# A nanobody against an MmcQ/YjbR family protein from Pelagibacterium

The target, an MmcQ/YjbR family DNA-binding protein or one domain of it: MTWEELVALALSFPGVVESTSYGTPAIKLGTKFLLRLREPDIIALQRPSMDERDMLLEVEADLFFITDHYRDYPYVLVRLDNLAPDHFRSLFETIWREKATKAQLAAYKSQ

The starting nanobody: DVQLVESGGGLVQPGGSLRLSCAASESTSPIYYMAWYRQGPGEQRELVAVITKRGKTKYADSVKGRFTISRDNAKNMVYLLMSNLRPEDTAVYYCNRIFFDPWGQGTQVTVSS

Backbone model:
Amino acid sequence: MTWEELVALALSFPGVVESTSYGTPAIKLGTKFLLRLREPDIIALQRPSMDERDMLLEVEADLFFITDHYRDYPYVLVRLDNLAPDHFRSLFETIWREKATKAQLAAYKSQ
Amino acid sequence: DVQLVESGGGLVQPGGSLRLSCAASESTSPIYYMAWYRQGPGEQRELVAVITKRGKTKYADSVKGRFTISRDNAKNMVYLLMSNLRPEDTAVYYCNRIFFDPWGQGTQVTVSS
Repeated sequence: MTWEELVALALSFPGVVESTSYGTPAIKLGTKFLLRLREPDIIALQRPSMDERDMLLEVEADLFFITDHYRDYPYVLVRLDNLAPDHFRSLFETIWREKATKAQLAAYKSQ
Repeated sequence: DVQLVESGGGLVQPGGSLRLSCAASESTSPIYYMAWYRQGPGEQRELVAVITKRGKTKYADSVKGRFTISRDNAKNMVYLLMSNLRPEDTAVYYCNRIFFDPWGQGTQVTVSS
């Protein structure tokens, strides 16, 4: 998928906004960081826990990776060209739900 | 929303086998990650096995070589084949999508002491 497709999909979730982080494009839920574009084709995507992050690295090792910088932080790296839109939506919904308010969850259900 | 219903639990002798089933009531989009969890008496819920949409699997060390997770995407079914059961496998077993809040009723597995 492209960055533009990712942004459109992410903005469909209640409270999600475009922003910047360290001079790169980012997606946040209000002020809460969710993901950023690290390089033209790679995102750093926050995960709900270290356990889920480690599971993805094990079962989806051909898709997700990390650098040493992320060893102790709940993030995965993924190339956008290797990520299907419905797969991204599934991963994004999980972290969005973990950080969403009750009002945002209710707004999502009524869509 | 999607409802997940667990079944197939029961009372079994040590060394025996059971097959648990998880039925999703409705799904219009792919569910990428499905998992079995269990919660024993006085314990926290733990991940037992996970299966991806592509059929890749991961197991807890305590069940490796004894349990097999599988899925039928056409029927929206996930299964857990449990073999060589031990008393410590006694728990309520739950299926769920990874990190989603609604939990089903679960299905009780009791390995006779």

The site was a largely helical, acidic surface, where the target's Met55, Leu56 and Val59 formed a nonpolar patch among Glu52, Glu58, Glu60 and Asp62, with Asp86, His87 and Glu93 on a neighboring helix. All three of the nanobody's binding loops, CDR1 to CDR3, reached it. Residues are numbered sequentially along each chain, without an antibody numbering scheme.

Every structure and every verdict on binding came from computation, with nothing measured. Each step altered the incumbent, the best design up to that point, and was compared with it.

## 1. Position 52

Changing threonine 52 to tyrosine in CDR2 sent computed binding sharply down. The threonine had rested against the target's Val59 and Glu60, whereas the variant could not be placed reliably. A phenol ring may have been too large for that space. The starting design remained the incumbent.

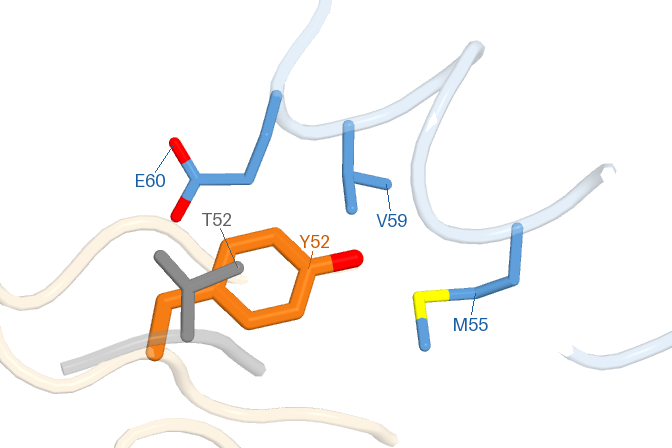
Threonine 52 to tyrosine near the target's Met55, Val59 and Glu60, with the old side chain gray, the new one orange and target residues blue. The close-ups each come from a single predicted structure, whose polar contacts are dashed; the discussion ignores those that don't recur across predictions.

## 2. Position 33

With tyrosine 33 to tryptophan in CDR1, predicted affinity was higher. The tyrosine had touched the target's Leu56 and Glu60 and hydrogen-bonded to His87. Tryptophan lay across Met55, Leu56 and Val59 and bonded to Glu52, so the broader ring probably covered the nonpolar patch better. The binder's Tyr32 also gained contacts with Glu60 and Leu91, while it and neighboring Pro30 left Asp86. This variant became the incumbent.

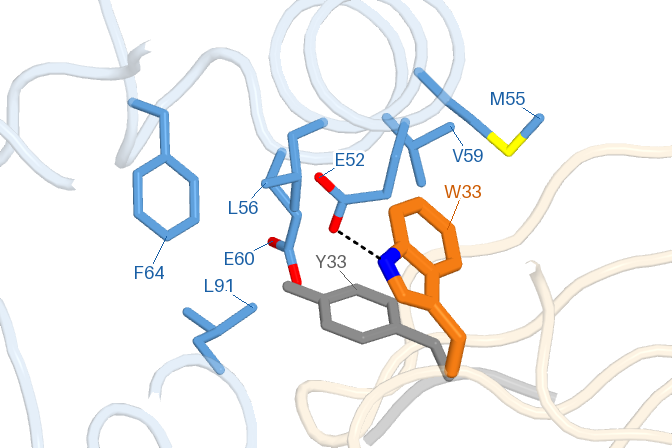
Tyrosine 33 to tryptophan among the target's Glu52, Met55, Leu56, Val59 and Glu60.

## 3. Positions 30, 31 and 52

Together, proline 30 to arginine, isoleucine 31 to glycine and threonine 52 to serine were predicted to destabilize the complex severely. Pro30 had bonded through its backbone to the target's Ser90, Ile31 had grazed the same residue, and Thr52 had bonded to Glu60. No dependable arrangement emerged, and no single change could be blamed. The set was dropped.

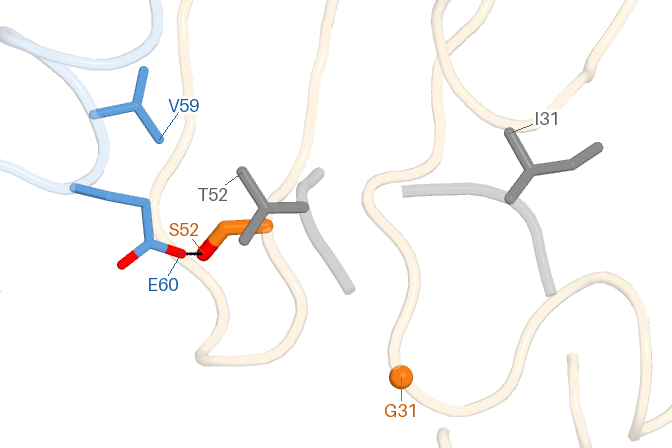
Threonine 52 to serine and isoleucine 31 to glycine, with the target's Val59 and Glu60.

## 4. Positions 54 and 99

Computed binding fell steeply with arginine 54 to leucine in CDR2 and phenylalanine 99 to threonine in CDR3. The arginine had formed salt bridges with the target's Glu60 and Asp62 and touched Leu63 and His87; the phenylalanine had leaned on Asp51 and Glu52. The variant, lacking both a charge and a ring, had no trustworthy placement and was discarded. Either loss could have mattered.

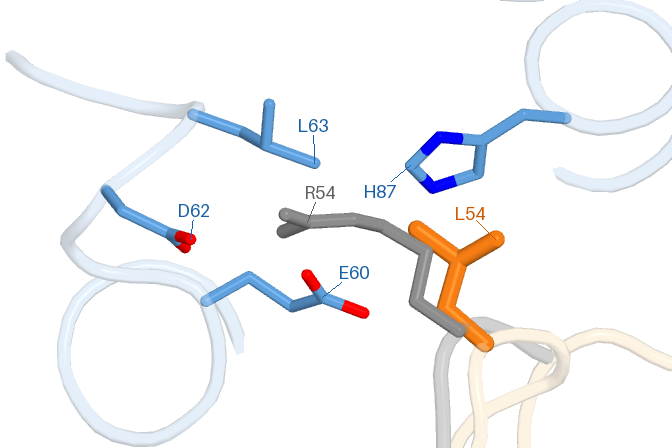
Arginine 54 to leucine beside the target's Glu60, Asp62, Leu63 and His87.

## 5. Position 31

Isoleucine 31 to glycine, made alone, gave a much lower predicted affinity. Ile31 had only brushed the target's Ser90, too little to explain why the binding geometry became uncertain. An effect on CDR1's shape in this particular sequence was possible. The incumbent stood.

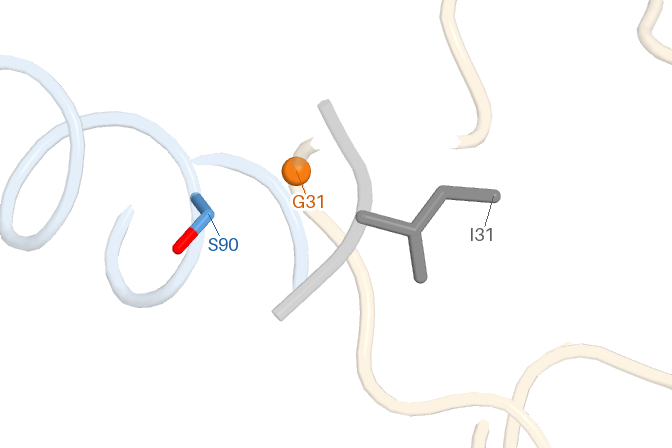
Isoleucine 31 to glycine next to the target's Ser90.

## 6. Positions 28 and 29

Pairing threonine 28 to serine with serine 29 to isoleucine in CDR1 drove computed binding far down. Thr28 had no consistent partner, but Ser29 had hydrogen-bonded to the target's Glu93, which an isoleucine side chain cannot do. That loss may have contributed, although the variant's position was too uncertain to tell. Neither change was kept.

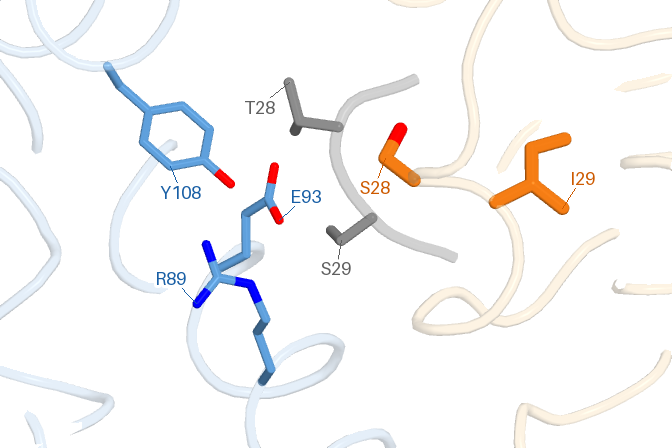
Serine 29 to isoleucine and threonine 28 to serine, laid onto the incumbent's pose near the target's Arg89, Glu93 and Tyr108.

## 7. Position 58

The change of lysine 58 to arginine in CDR2 was predicted to destabilize the complex greatly. Lysine had run along the target's Glu58 and Val59, forming a salt bridge with the glutamate. Arginine preserved the charge yet yielded no convincing complex, perhaps because its wide, flat tip fitted poorly. Lysine stayed.

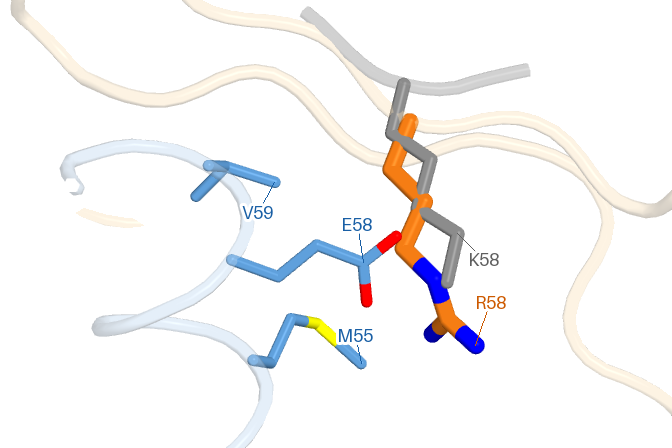
Lysine 58 to arginine by the target's Met55, Glu58 and Val59.

## 8. Positions 28 and 56

Predicted affinity was far lower for threonine 28 to serine combined with lysine 56 to tyrosine. The CDR2 lysine had lain against the target's Val59 and Glu60 and paired with Asp62. Since Thr28 made no lasting contact, replacing that charge with a ring was the likelier cause, though it was not isolated. The variant could not be positioned with confidence and was set aside.

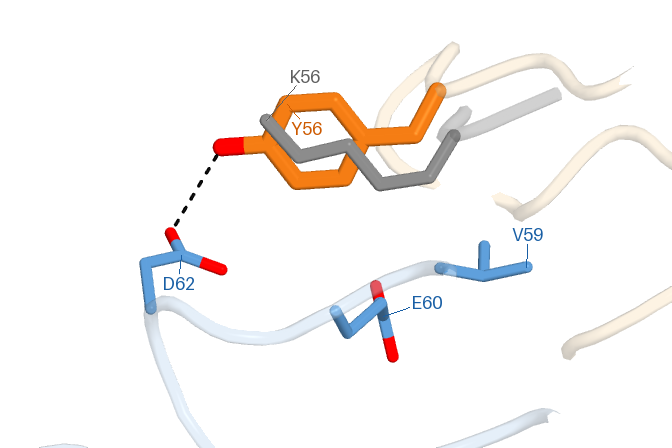
Lysine 56 to tyrosine near the target's Val59, Glu60 and Asp62.

## 9. Position 52

Threonine 52 to tyrosine, now in the presence of Trp33, again took computed binding sharply down. The threonine had nestled against the target's Glu60 and hydrogen-bonded to it, and tyrosine once more left the docking unresolved. The same result in two backgrounds suggested a limit on size. The incumbent was unchanged.

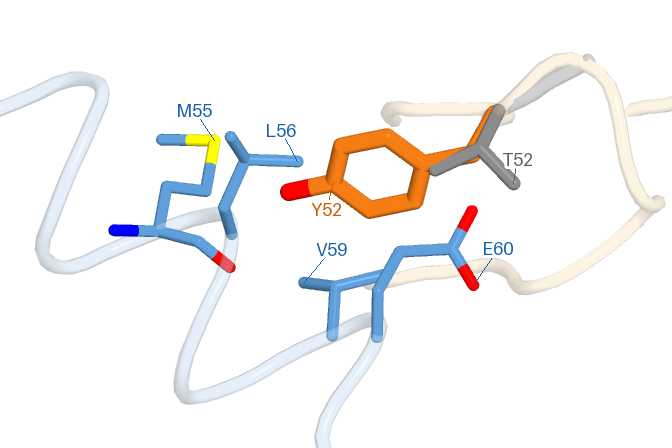
Threonine 52 to tyrosine, laid onto the incumbent's pose beside the target's Met55, Leu56, Val59 and Glu60.

## 10. Position 33

After tryptophan 33 to serine, predicted affinity was much lower. Serine was too small to replace the ring's coverage of the target's Met55, Leu56 and Val59, and no credible binding mode was found. The order of tryptophan, tyrosine, then serine suggested that this patch rewarded a broad nonpolar surface. Trp33 was retained.

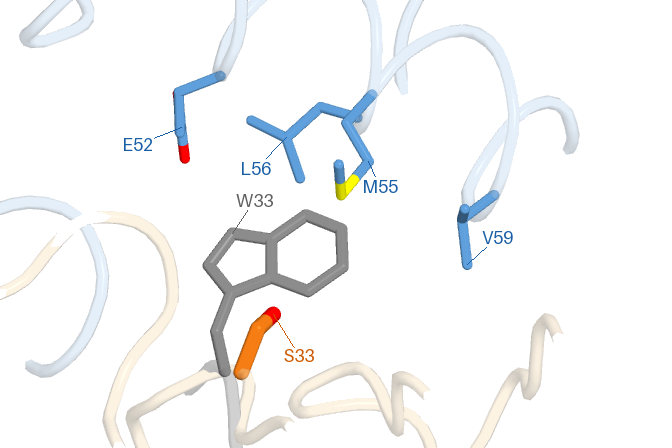
Tryptophan 33 to serine, laid onto the incumbent's pose with the target's Glu52, Met55, Leu56 and Val59.

## 11. Position 99

Computed binding went down with phenylalanine 99 to tryptophan. The larger ring kept the contacts with the target's Asp51 and Glu52 and added one with Met55. The contacts therefore did not explain the decline, though they showed that touching more residues need not help. Phenylalanine was kept.

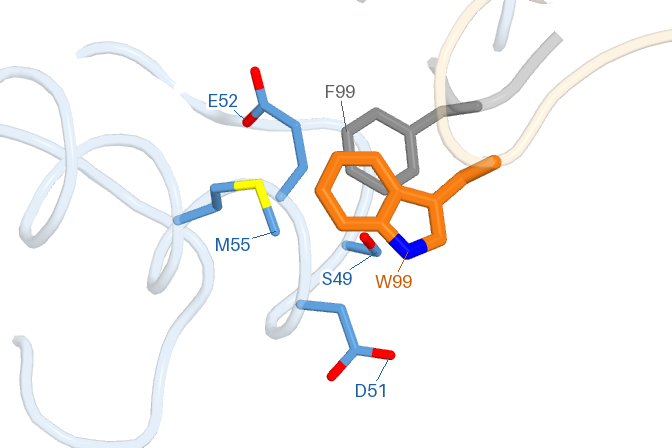
Phenylalanine 99 to tryptophan near the target's Ser49, Asp51, Glu52 and Met55.

## 12. Positions 31, 52 and 53

The combination of isoleucine 31 to glycine, threonine 52 to serine and lysine 53 to serine was predicted to stabilize the complex, and it became the incumbent. Gly31 made a backbone hydrogen bond to the target's Ser90, and Ser52 preserved the bond to Glu60. Lys53 had touched His87 and bonded to Ser90, whereas serine only skimmed His87.

The nanobody also shifted. Its Tyr32 left the target's Glu60 and His87 to bond with Glu93, while its Trp33 gained contact with Glu60 and a bond to His87. Smaller side chains may have allowed this reseating, but none could be credited alone. Gly31, unfavorable by itself in step 5, evidently depended on its neighbors.

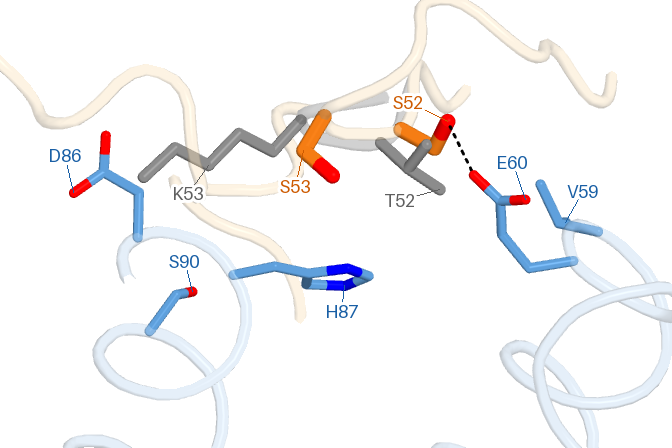
Threonine 52 to serine and lysine 53 to serine, with the target's Val59, Glu60, Asp86, His87 and Ser90.

## 13. Position 98

Isoleucine 98 to leucine in CDR3 raised predicted affinity. Isoleucine had pressed against the target's Met55, which leucine touched only lightly, so the contacts did not account for the gain. Moving the branch away from the backbone may have eased the loop's fit. Leu98 was carried forward.

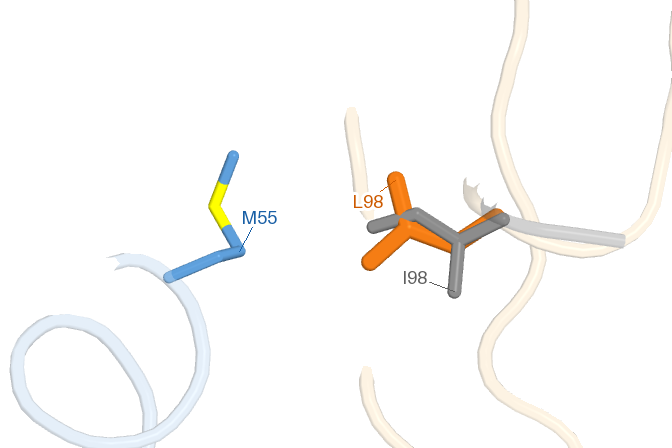
Isoleucine 98 to leucine beside the target's Met55.

## 14. Position 28

Computed binding held about level with threonine 28 to serine. Neither residue engaged the target consistently, which pointed toward the accompanying changes as the trouble in steps 6 and 8, although the background now differed. The incumbent kept its threonine.

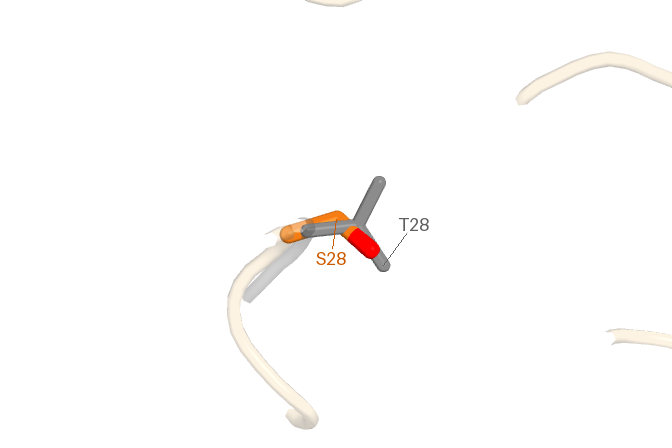
Threonine 28 to serine, with no target residue close enough to be drawn.

## 15. Positions 29 and 53

With serine 29 to isoleucine and serine 53 to tyrosine, computed binding went up, and both entered the incumbent. Ser53 had touched and bonded to the target's His87; tyrosine spread over Ala84, Asp86 and His87 and bonded to Asp86. Position 29, by now only glancing off Asp86, lost regular contact.

Elsewhere, the binder's Phe100 reached the target's Thr94, and the binder's Arg97 lost a salt bridge to Glu93. The tyrosine's ring and hydroxyl offered the likelier explanation for the gain, but the two changes were not separated.

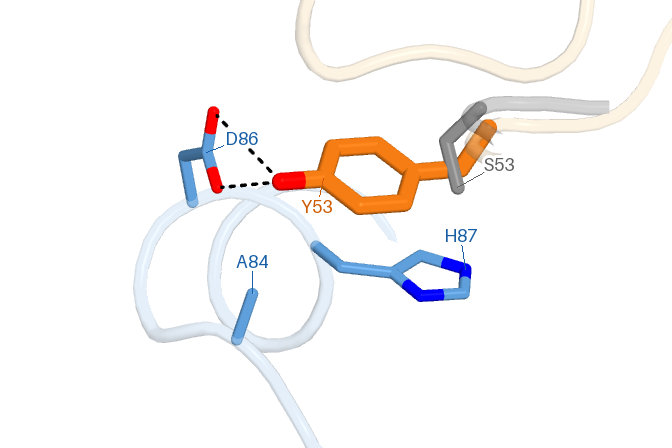
Serine 53 to tyrosine against the target's Ala84, Asp86 and His87.

## 16. Position 54

Arginine 54 to tyrosine left predicted affinity essentially unchanged. Tyrosine still lay against the target's Glu60 but gave up the contact with Leu63 and the salt bridges to Glu60 and Asp62. Those bridges were apparently dispensable here, perhaps because the binder's Lys56 also served this acidic loop. Arginine remained.

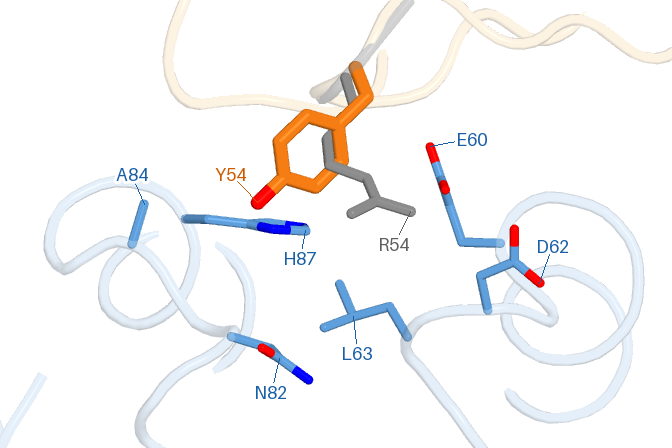
Arginine 54 to tyrosine near the target's Glu60, Asp62, Leu63 and His87.

## 17. Position 31

Glycine 31 to asparagine was predicted neither to stabilize nor to destabilize the complex appreciably. The bond to the target's Ser90 survived, as suited one made by the backbone. The binder's Arg97 regained its salt bridge to Glu93, while Tyr53 lost its bond to Asp86 and Phe100 left Thr94, possibly an even trade. Glycine was retained.

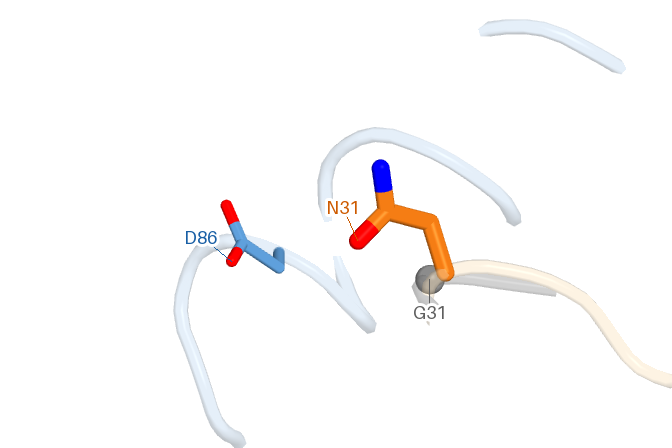
Glycine 31 to asparagine near the target's Asp86.

## The resulting design and the target's preferences

The best design was the incumbent from step 15: DVQLVESGGGLVQPGGSLRLSCAASESTIPGYWMAWYRQGPGEQRELVAVISYRGKTKYADSVKGRFTISRDNAKNMVYLLMSNLRPEDTAVYYCNRLFFDPWGQGTQVTVSS

It differed from the start by Ile29, Gly31, Trp33, Ser52, Tyr53 and Leu98. Its predicted affinity was far higher, and its interface was modelled with confidence.

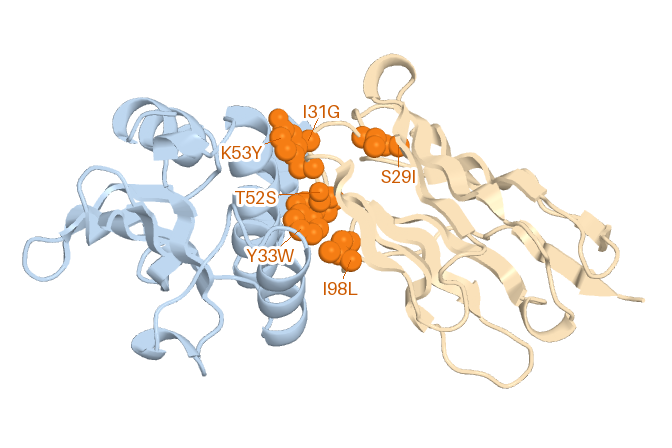
The whole final complex, with the target pale blue, the binder pale orange and side chains that differ from the start as orange spheres.

The predictions favored a broad aromatic at binder position 33, with tryptophan covering the target's Met55, Leu56 and Val59 and bonding to His87. Beside it, they favored a small hydroxyl residue at 52, bonded to Glu60. Along the acidic rim, they supported keeping Lys58 opposite Glu58 and, less certainly, Lys56 opposite Glu60 and Asp62, while position 54 accepted arginine or tyrosine.

On the neighboring helix, the favored arrangement set the binder's Tyr53 against Asp86 and His87, its Tyr32 at Glu93, and the backbone of residue 31 at Ser90. In CDR3, leucine was preferred at 98 and phenylalanine at 99.

The predictions argued against serine at 33, tyrosine at 52, arginine at 58 and tryptophan at 99. They also cautioned against judging CDR1 changes out of context, since Gly31 and Ile29 each appeared in much poorer variants before joining the best design.